The target is a helix-turn-helix protein from Alphaproteobacteria.

Target sequence: MARAALGWSTADLAQRAEVGINTVNRFEAGQDARMSSVDKLKLVFRAAGVEFIDDARGEGVVKLRSDV

Starting antibody Fv, numbered sequentially along each chain: VH: QVQLVQSGAEVKKPGASVKVSCKASGYTFTDYFMTWVRQAPGQGLEWMGWINPNDGLTNYAQRLQGRVTMTTDTSTSTAYMELRSLRSDDTAVYYCARGVYDERTGSLGIFDPWGQGTLVTVSS VL: DIQMTQSPSSLSASVGDRVTITCRASQSIKKDLNWYQQKPGKAPKLLISAASNLQSGVPSRFSGSGSGTDFTLTISSLQPDDFATYYCQQGFNISPTFGQGTKLEIK

Predicted starting complex, target first:
């Protein structure tokens, strides 16, 4: 889980992305979330070097950027 | 050498628009956010927004929502900031800066380097 | 928005003095605080990231400390090249904000 690898709690991610904690929970569960809130979460993760990889089977995969 | 080079100074009338360019070199343009910051004469720094060149996602300062648009052209490694409906209090030096993440500390939004700045003067 | 308050707004000091500038955030930003130096007519220059990480090429007389809401920038022995305006900036969330600046002048 990308936020755990960054050392972030659910509340930490919510604060950094300026979204509600329920939005983070829905996003991580693969549930419906507002696109504007998903965009904010994407901005935070990409700023931290994390990229999303879409799975055609509907599974969300978060990959840490390996720049080492 | 990482470098950000901005377009030249502009003089505009109230109600017009301005578009400032920022050409990046010396790094992979799509790996980092581009940030815009302005500074009115004798005043402090004001964050305007940032853009992810990789997917075009933006976040703008609330004060500027509806008047600012940030874009990139990845083929030329150039970022653009457009400010519309200009007012005299938009007179400022406009900076671009590369947004850097420090994975060692987890710090977001580190701005390094900065462009040289672009003076935009809005007067009748 | 997270408010960043610097103190003092301006400061006069002599070469050789120890100078301390403070920055307070309106909520915890953990260690996500950056310091910049700006000289007249020039772009800001990053000095310190993540509260205490000195950037390459920055003299060792500069140091930073703090976490949570209270942060300091210290210049251990002021040099002529250090007279400038200093800004703190939070990099904690997607809406970064700057302190209002501290102008350091020669006495």
């Amino acid at each position: 889980m990308a936020r755990a690898a960054l050392g972030w709690s659910t509340a930490d991610l919510a604060q950094r992305a300026e979204v509600g904690i329920n939005t983070v929970n829905r996003f991580e569960a693969g549930q419906d979330a507002r696109m504007s809130s998903v965009d904010k979460l994407k901005l935070v993760f990409r700023a931290a070097g994390v990229e999303f990889i879409d799975d055609a089977r509907g599974e969300g995969v978060v990959k840490l950027r390996s720049d080492v | 050498q990482v470098q950000l080079v901005q377009s030249g100074a502009e003089v505009k009338k109230p109600g017009a628009s301005v578009k400032v360019s920022c050409k990046a070199s010396g790094y992979t343009f799509t790996d980092y956010f581009m940030t815009w910051v302005r500074q009115a004469p004798g005043q402090g720094l004001e964050w305007m927004g940032w853009i992810n060149p990789n997917d075009g996602l933006t976040n703008y300062a609330q004060r500027l929502q509806g008047r600012v648009t940030m874009t990139t052209d990845t083929s030329t490694s150039t970022a653009y900031m457009e400010l519309r409906s200009l007012r005299s209090d938009d007179t400022a030096v406009y900076y671009c800066a590369r947004g850097v993440y420090d994975e060692r500390t987890g710090s977001l939004g580190i701005f390094d380097p900065w462009g040289q700045g672009t003076l935009v003067t809005v007067s009748s | 928005d997270i408010q960043m308050t610097q103190s003092p707004s301006s400061l006069s000091a002599s070469v050789g003095d120890r100078v301390t500038i403070t920055c307070r955030a309106s909520q915890s930003i953990k260690k996500d605080l950056n310091w910049y130096q700006q000289k007249p007519g020039k772009a800001p220059k990053l000095l310190i990231s993540a509260a205490s990480n000195l950037q390459s090429g920055v003299p060792s007389r500069f140091s930073g400390s703090g976490s949570g809401t209270d942060f300091t920038l210290t210049i251990s022995s002021l040099q002529p090249d250090d007279f400038a305006t200093y800004y703190c900036q939070q990099g904690f969330n997607i809406s970064p904000t700057f302190g209002q600046g501290t102008k350091l002048e020669i006495k």

All structures and binding outcomes here come from prediction, and none has been measured.

The first variant changes heavy-chain threonine 58 to valine, asparagine 59 to serine and tyrosine 101 to phenylalanine, and light-chain isoleucine 94 to phenylalanine. Predicted affinity is compromised. The edits span CDR-H2, H3 and L3, but neither design settles into a reliable pose, so contacts cannot explain the loss. The starting design remains the parent.

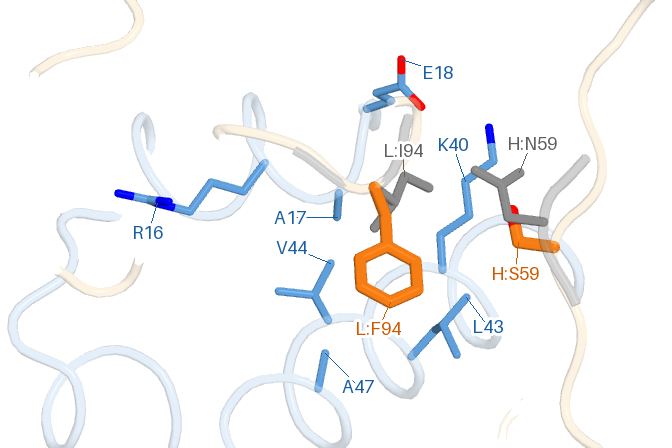
Light-chain isoleucine 94 to phenylalanine and heavy-chain asparagine 59 to serine with target Arg16, Lys40 and Leu43, showing old side chains in gray, new ones in orange and target residues in blue. Dashes in these pictures mark polar contacts in a single prediction; the discussion ignores those that don't recur across predictions.

Changing heavy-chain aspartate 31 to glutamine and tyrosine 101 to leucine has essentially no effect on predicted binding. Contacts do become discernible: Gln31 in CDR-H1 hydrogen-bonds through its backbone to target Arg46, and Leu101 in CDR-H3 rests on target Ala47 and Ala48. They bring no clear advantage, and the parent stays.

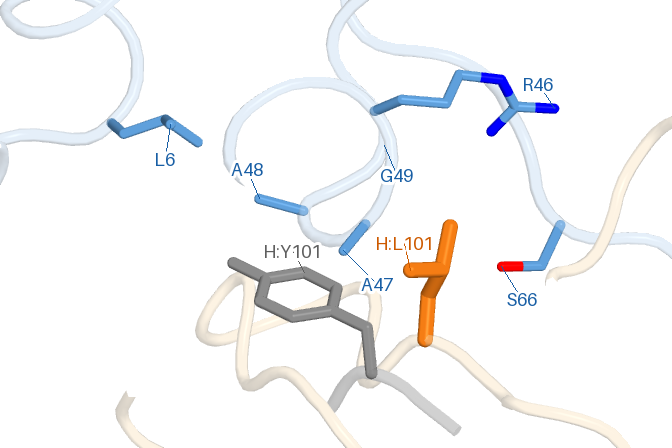
Heavy-chain tyrosine 101 to leucine with target Arg46, Ala47 and Ala48.

Heavy-chain valine 100 to isoleucine and leucine 108 to isoleucine, both in CDR-H3, push predicted binding upward. Where the parent had no dependable pose, Ile108 now lies against target Ala47 and Ala48, small helical residues that leave room for an aliphatic side chain. Ile100 makes no consistent contact, though the pair's effects cannot be separated. Both edits pass into the new parent.

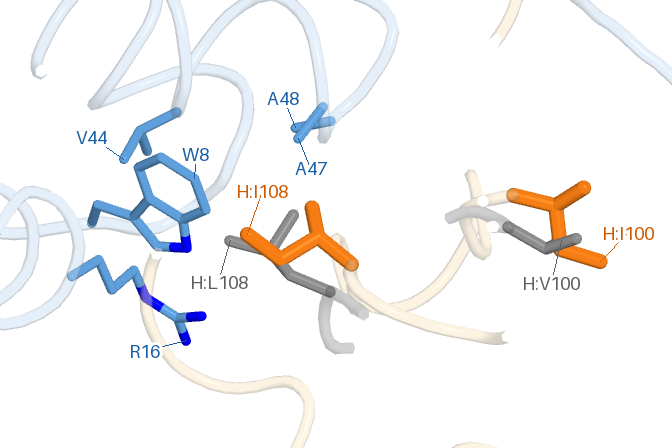
Heavy-chain leucine 108 to isoleucine and valine 100 to isoleucine with target Val44, Ala47 and Ala48.

The next variant takes heavy-chain tyrosine 32 to asparagine and isoleucine 108 to leucine, and light-chain asparagine 93 to alanine and serine 95 to glutamate. Predicted affinity is severely compromised, and the pose becomes uncertain. In the parent, heavy-chain Tyr32 touches target Asp67, while light-chain Asn93 and Ser95 in CDR-L3 both hydrogen-bond to target Glu18. Removing one donor and replacing the other with a like charge is a plausible cause, and the parent is retained.

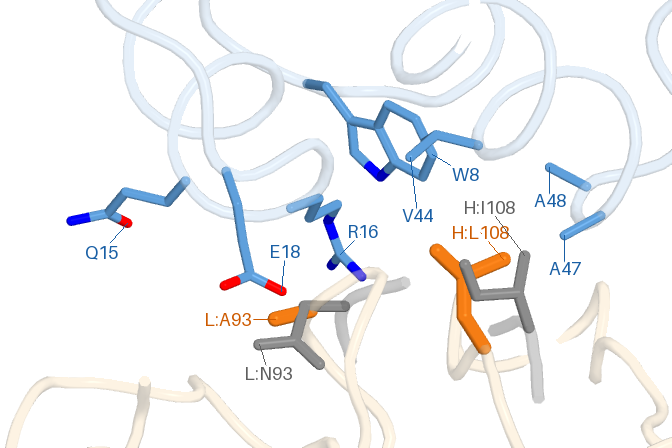
Heavy-chain isoleucine 108 to leucine and light-chain asparagine 93 to alanine with target Arg16, Glu18, Ala47 and Ala48.

For heavy-chain tyrosine 32 to arginine and glutamate 103 to serine, the predicted effect on binding is favorable. Arg32 in CDR-H1 turns simple packing on target Asp67 into a salt bridge, despite sitting near target Arg46. In CDR-H3, Glu103 only leaned on target Ser66, whereas the smaller Ser103 hydrogen-bonds to it and to the backbone of target Leu64. Heavy-chain Tyr101 also gains a backbone-to-backbone bond with Asp67. The edits appear to secure the target's C-terminal loop together, and both are carried forward.

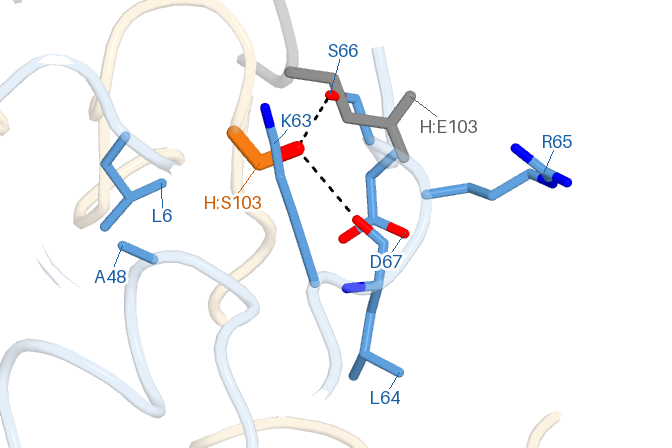
Heavy-chain glutamate 103 to serine with target Lys63, Leu64, Ser66 and Asp67.

Heavy-chain glycine 106 to isoleucine, with light-chain isoleucine 94 to glutamine, sends predicted binding downward. Ile106 in CDR-H3 reaches target Leu6 and Trp8 but loses glycine's backbone bond to target Arg16. Light-chain Gln94 keeps its own backbone bond to Arg16 and adds one from its side chain to the backbone of target Ala17. However, it puts an amide against target Val44, where isoleucine probably suits better. Neither edit is kept.

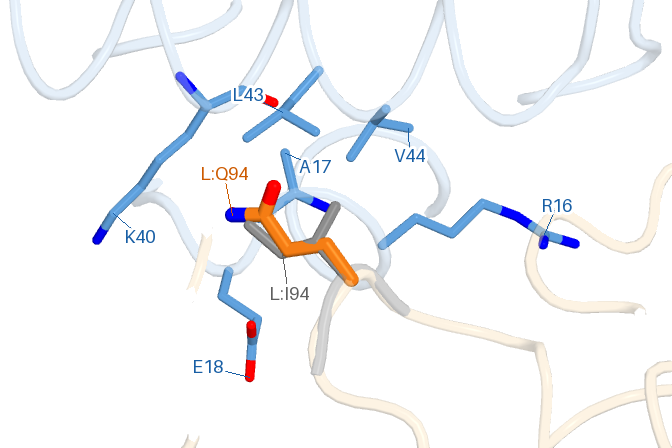
Light-chain isoleucine 94 to glutamine with target Arg16, Ala17, Lys40 and Val44.

With heavy-chain aspartate 31 to threonine, asparagine 52 to arginine and leucine 57 to phenylalanine, plus light-chain aspartate 32 to asparagine, predicted affinity is reduced. Arg52 in CDR-H2 finds a salt bridge with target Glu51 but brings positive charge up to target Arg46. Thr31 loses the backbone bond to Arg46, and Phe57 shifts from target Asp39 to Lys42. In CDR-L1, Asn32 gives up the salt bridge to target Arg16. Poorer matching of these two arginines may account for the loss, and the parent stands.

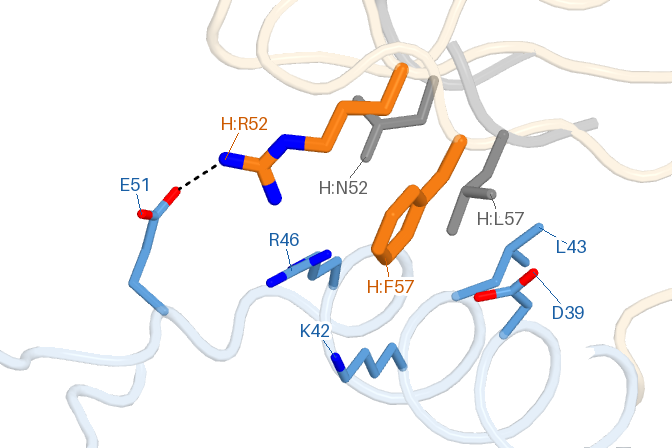
Heavy-chain leucine 57 to phenylalanine and asparagine 52 to arginine with target Lys42, Arg46 and Glu51.

Four heavy-chain edits follow: phenylalanine 33 to valine, asparagine 52 to aspartate, glycine 106 to proline and isoleucine 108 to leucine. Their modelled effect on binding is favorable. Asp52 forms a salt bridge with target Arg46, which asparagine only grazed. Val33 keeps just the target Ala47 contact of the larger phenylalanine, and heavy-chain Trp50 now meets Ala47 too.

Pro106 packs on target Leu6 and also forgoes the bond to target Arg16, so that bond seems dispensable. Leu108 extends its packing to target Val44, so isoleucine is evidently not required there. No edit can take sole credit, and all four enter the parent.

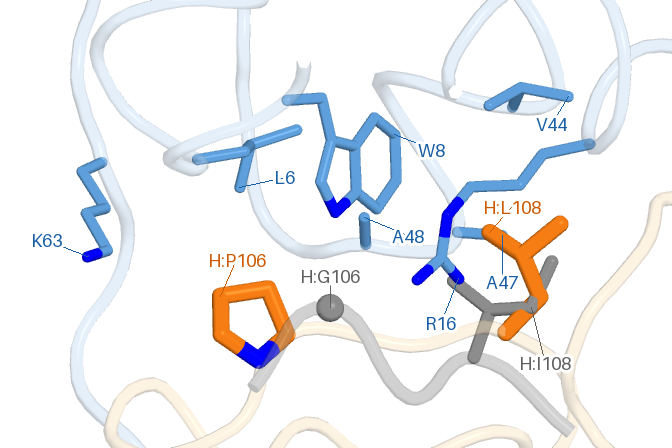
Heavy-chain isoleucine 108 to leucine and glycine 106 to proline with target Leu6, Val44, Ala47 and Ala48.

Heavy-chain tyrosine 101 to glutamate and light-chain phenylalanine 92 to glutamine drive predicted binding sharply downward, leaving no reliable pose. In the parent, Tyr101 covers target Ala48, Gly49 and Leu64, and Phe92 in CDR-L3 lies against target Gln15 and Arg16. Both rings give way to polar side chains, and the glutamate would sit near target Asp67. Lost packing and charge repulsion are both plausible, and the parent is unchanged.

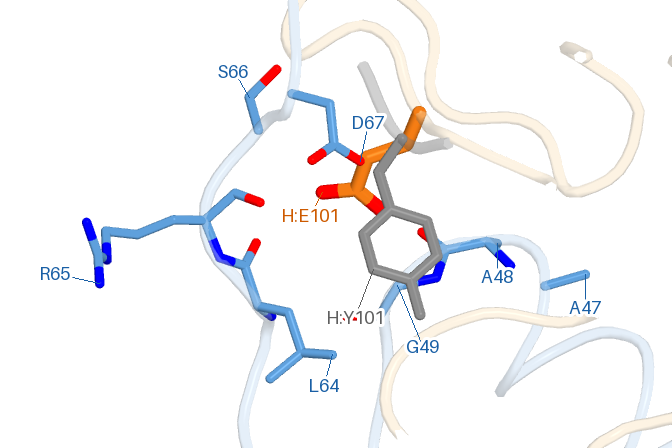
Heavy-chain tyrosine 101 to glutamate, laid onto the parent's pose, with target Ala48, Gly49, Leu64 and Asp67.

After heavy-chain isoleucine 100 to leucine and threonine 105 to serine, and light-chain glutamine 55 to leucine and asparagine 93 to serine, predicted affinity is about the same. Leu100 keeps the contact with target Asp67 and adds Val68. Heavy-chain position 105 has no steady partner either way, and Leu55 in CDR-L2 loses only a glancing touch on Val68. Ser93 here merely brushes target Glu18, to which asparagine hydrogen-bonded. Small gains and losses may cancel, and the parent stays.

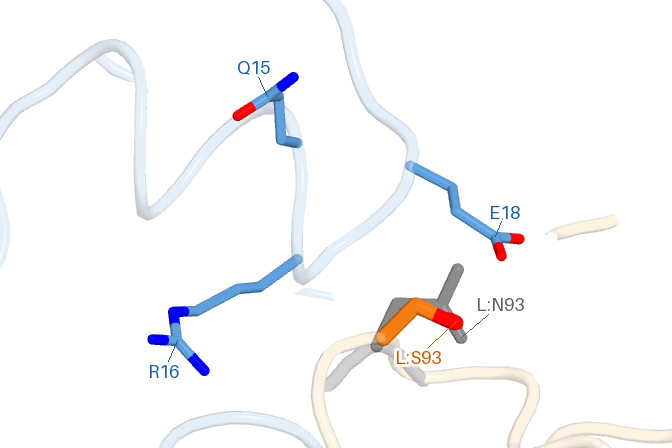
Light-chain asparagine 93 to serine with target Gln15, Arg16 and Glu18.

For heavy-chain proline 106 to alanine and serine 107 to phenylalanine, the computed effect on binding is unfavorable. Ala106 still touches target Leu6 and gains a backbone bond to target Trp8, while Phe107, like serine, only skims the surface. The contacts do not explain the decline, though CDR-H3 may miss proline's rigidity. Both edits are dropped.

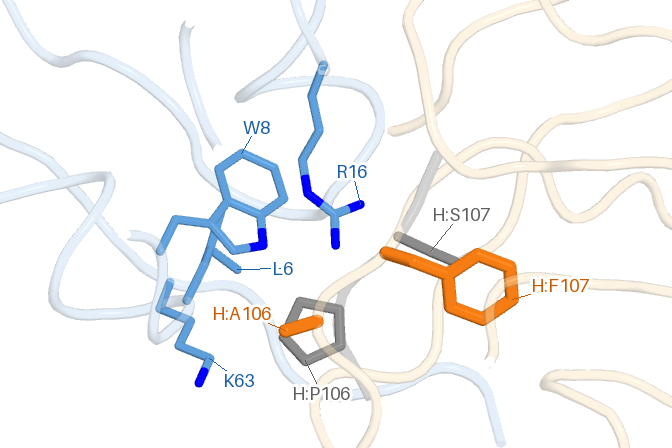
Heavy-chain proline 106 to alanine and serine 107 to phenylalanine with target Leu6, Trp8 and Arg16.

On its own, light-chain asparagine 93 to serine moves predicted binding upward. Ser93 gives up asparagine's packing on target Arg16 but this time holds the hydrogen bond to target Glu18. A compact hydroxyl may serve that carboxylate well, although the contacts alone do not show why it is better. Its earlier companions may have masked the benefit. This variant becomes the parent.

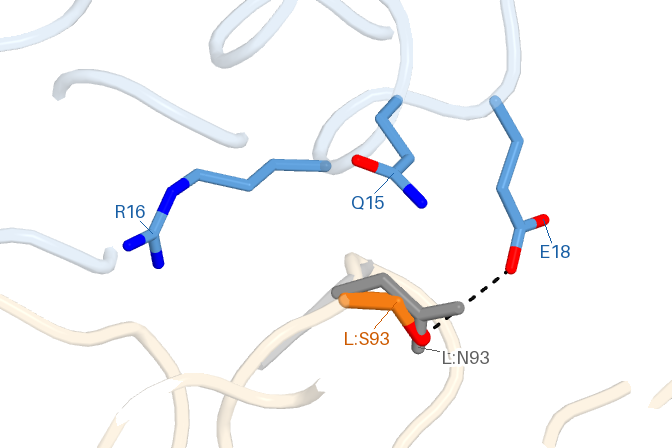
The single edit, light-chain asparagine 93 to serine, with target Gln15, Arg16 and Glu18.

Heavy-chain asparagine 59 to methionine and isoleucine 100 to histidine are combined with light-chain phenylalanine 92 to valine and serine 95 to lysine. Predicted affinity is heavily compromised. Met59 in CDR-H2 packs more fully on target Lys40 and Leu43, and Lys95 replaces the hydrogen bond to target Glu18 with a salt bridge. However, His100 leaves target Asp67, and Val92 loses both target Gln15 and the backbone bond to target Arg16. Heavy-chain Tyr101 also loses its bond to the backbone of target Arg46. These losses seem to outweigh the new contacts, so the parent is kept.

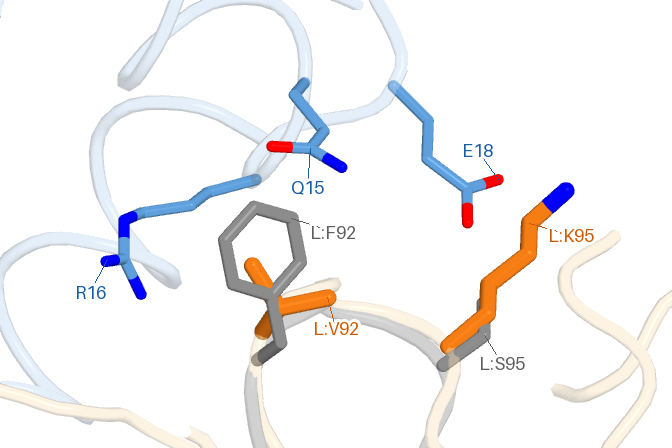
Light-chain phenylalanine 92 to valine and serine 95 to lysine with target Gln15, Arg16 and Glu18.

Changing heavy-chain threonine 30 to tyrosine, asparagine 59 to valine and isoleucine 100 to valine, with light-chain serine 95 to tryptophan, is predicted to be unfavorable for binding. Tyr30 and Val100 preserve their predecessors' contacts, and Val59 packs on target Lys40 and Leu43. Trp95 leans on target Glu18 without serine's hydrogen bond, and heavy-chain Tyr101 again loses its bond to target Arg46. Extra packing apparently does not repay those bonds, and the parent holds.

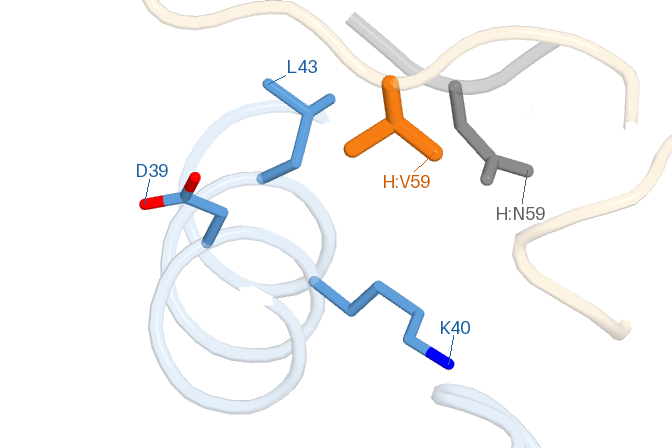
Heavy-chain asparagine 59 to valine with target Asp39, Lys40 and Leu43.

Heavy-chain threonine 30 to asparagine and arginine 104 to tyrosine pull predicted binding downward. Position 30 in CDR-H1 bonds to target Arg46 through its backbone either way. In CDR-H3, Arg104 packed on target Val68, whereas Tyr104 hardly reaches target Ser66, which may loosen the hold on the target's tail. The edits are not adopted.

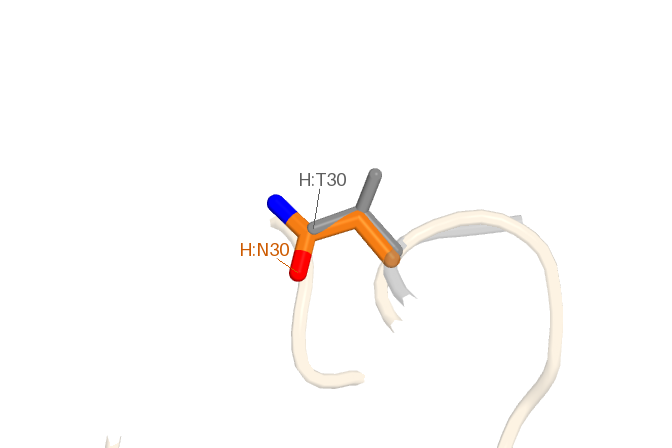
Heavy-chain threonine 30 to asparagine, with no target residue close enough to be drawn.

The best design is therefore the parent that gained light-chain Ser93. It also carries heavy-chain Arg32, Val33, Asp52, Ile100, Ser103 and Pro106, with position 108 back at leucine. It is predicted to bind far better than the start, with moderate confidence in the modelled interface.

Final sequence: VH: QVQLVQSGAEVKKPGASVKVSCKASGYTFTDRVMTWVRQAPGQGLEWMGWIDPNDGLTNYAQRLQGRVTMTTDTSTSTAYMELRSLRSDDTAVYYCARGIYDSRTPSLGIFDPWGQGTLVTVSS VL: DIQMTQSPSSLSASVGDRVTITCRASQSIKKDLNWYQQKPGKAPKLLISAASNLQSGVPSRFSGSGSGTDFTLTISSLQPDDFATYYCQQGFSISPTFGQGTKLEIK

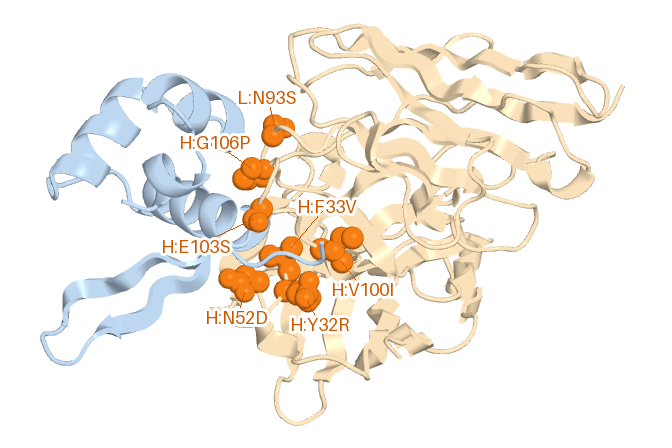
The final complex, with the target in pale blue, the binder in pale orange and side chains that differ from the start as orange spheres.

The predictions favor a nonpolar center with matched charges around it, though most of the evidence comes from grouped edits. Heavy-chain Val33, Trp50, Tyr101 and Leu108, with light-chain Ile94, cover the target helix from Leu43 to Ala48, and heavy-chain Pro106 rests on target Leu6. The target's arginines suit aspartates: heavy-chain Asp52 for Arg46, heavy-chain Asp31 for Arg65 and light-chain Asp32 for Arg16. Target Asp67 suits heavy-chain Arg32, with Tyr101 and Ser103 of that chain hydrogen-bonding along the same loop. On the light chain, the predictions favor an aromatic at position 92 beside target Gln15 and Arg16, and serines at 93 and 95 for target Glu18.

They disfavor variants that put positive charge at heavy-chain 52, put an acid at heavy-chain 101, remove the ring at light-chain 92 or the charge at light-chain 32, or place anything bulky or charged at light-chain 95.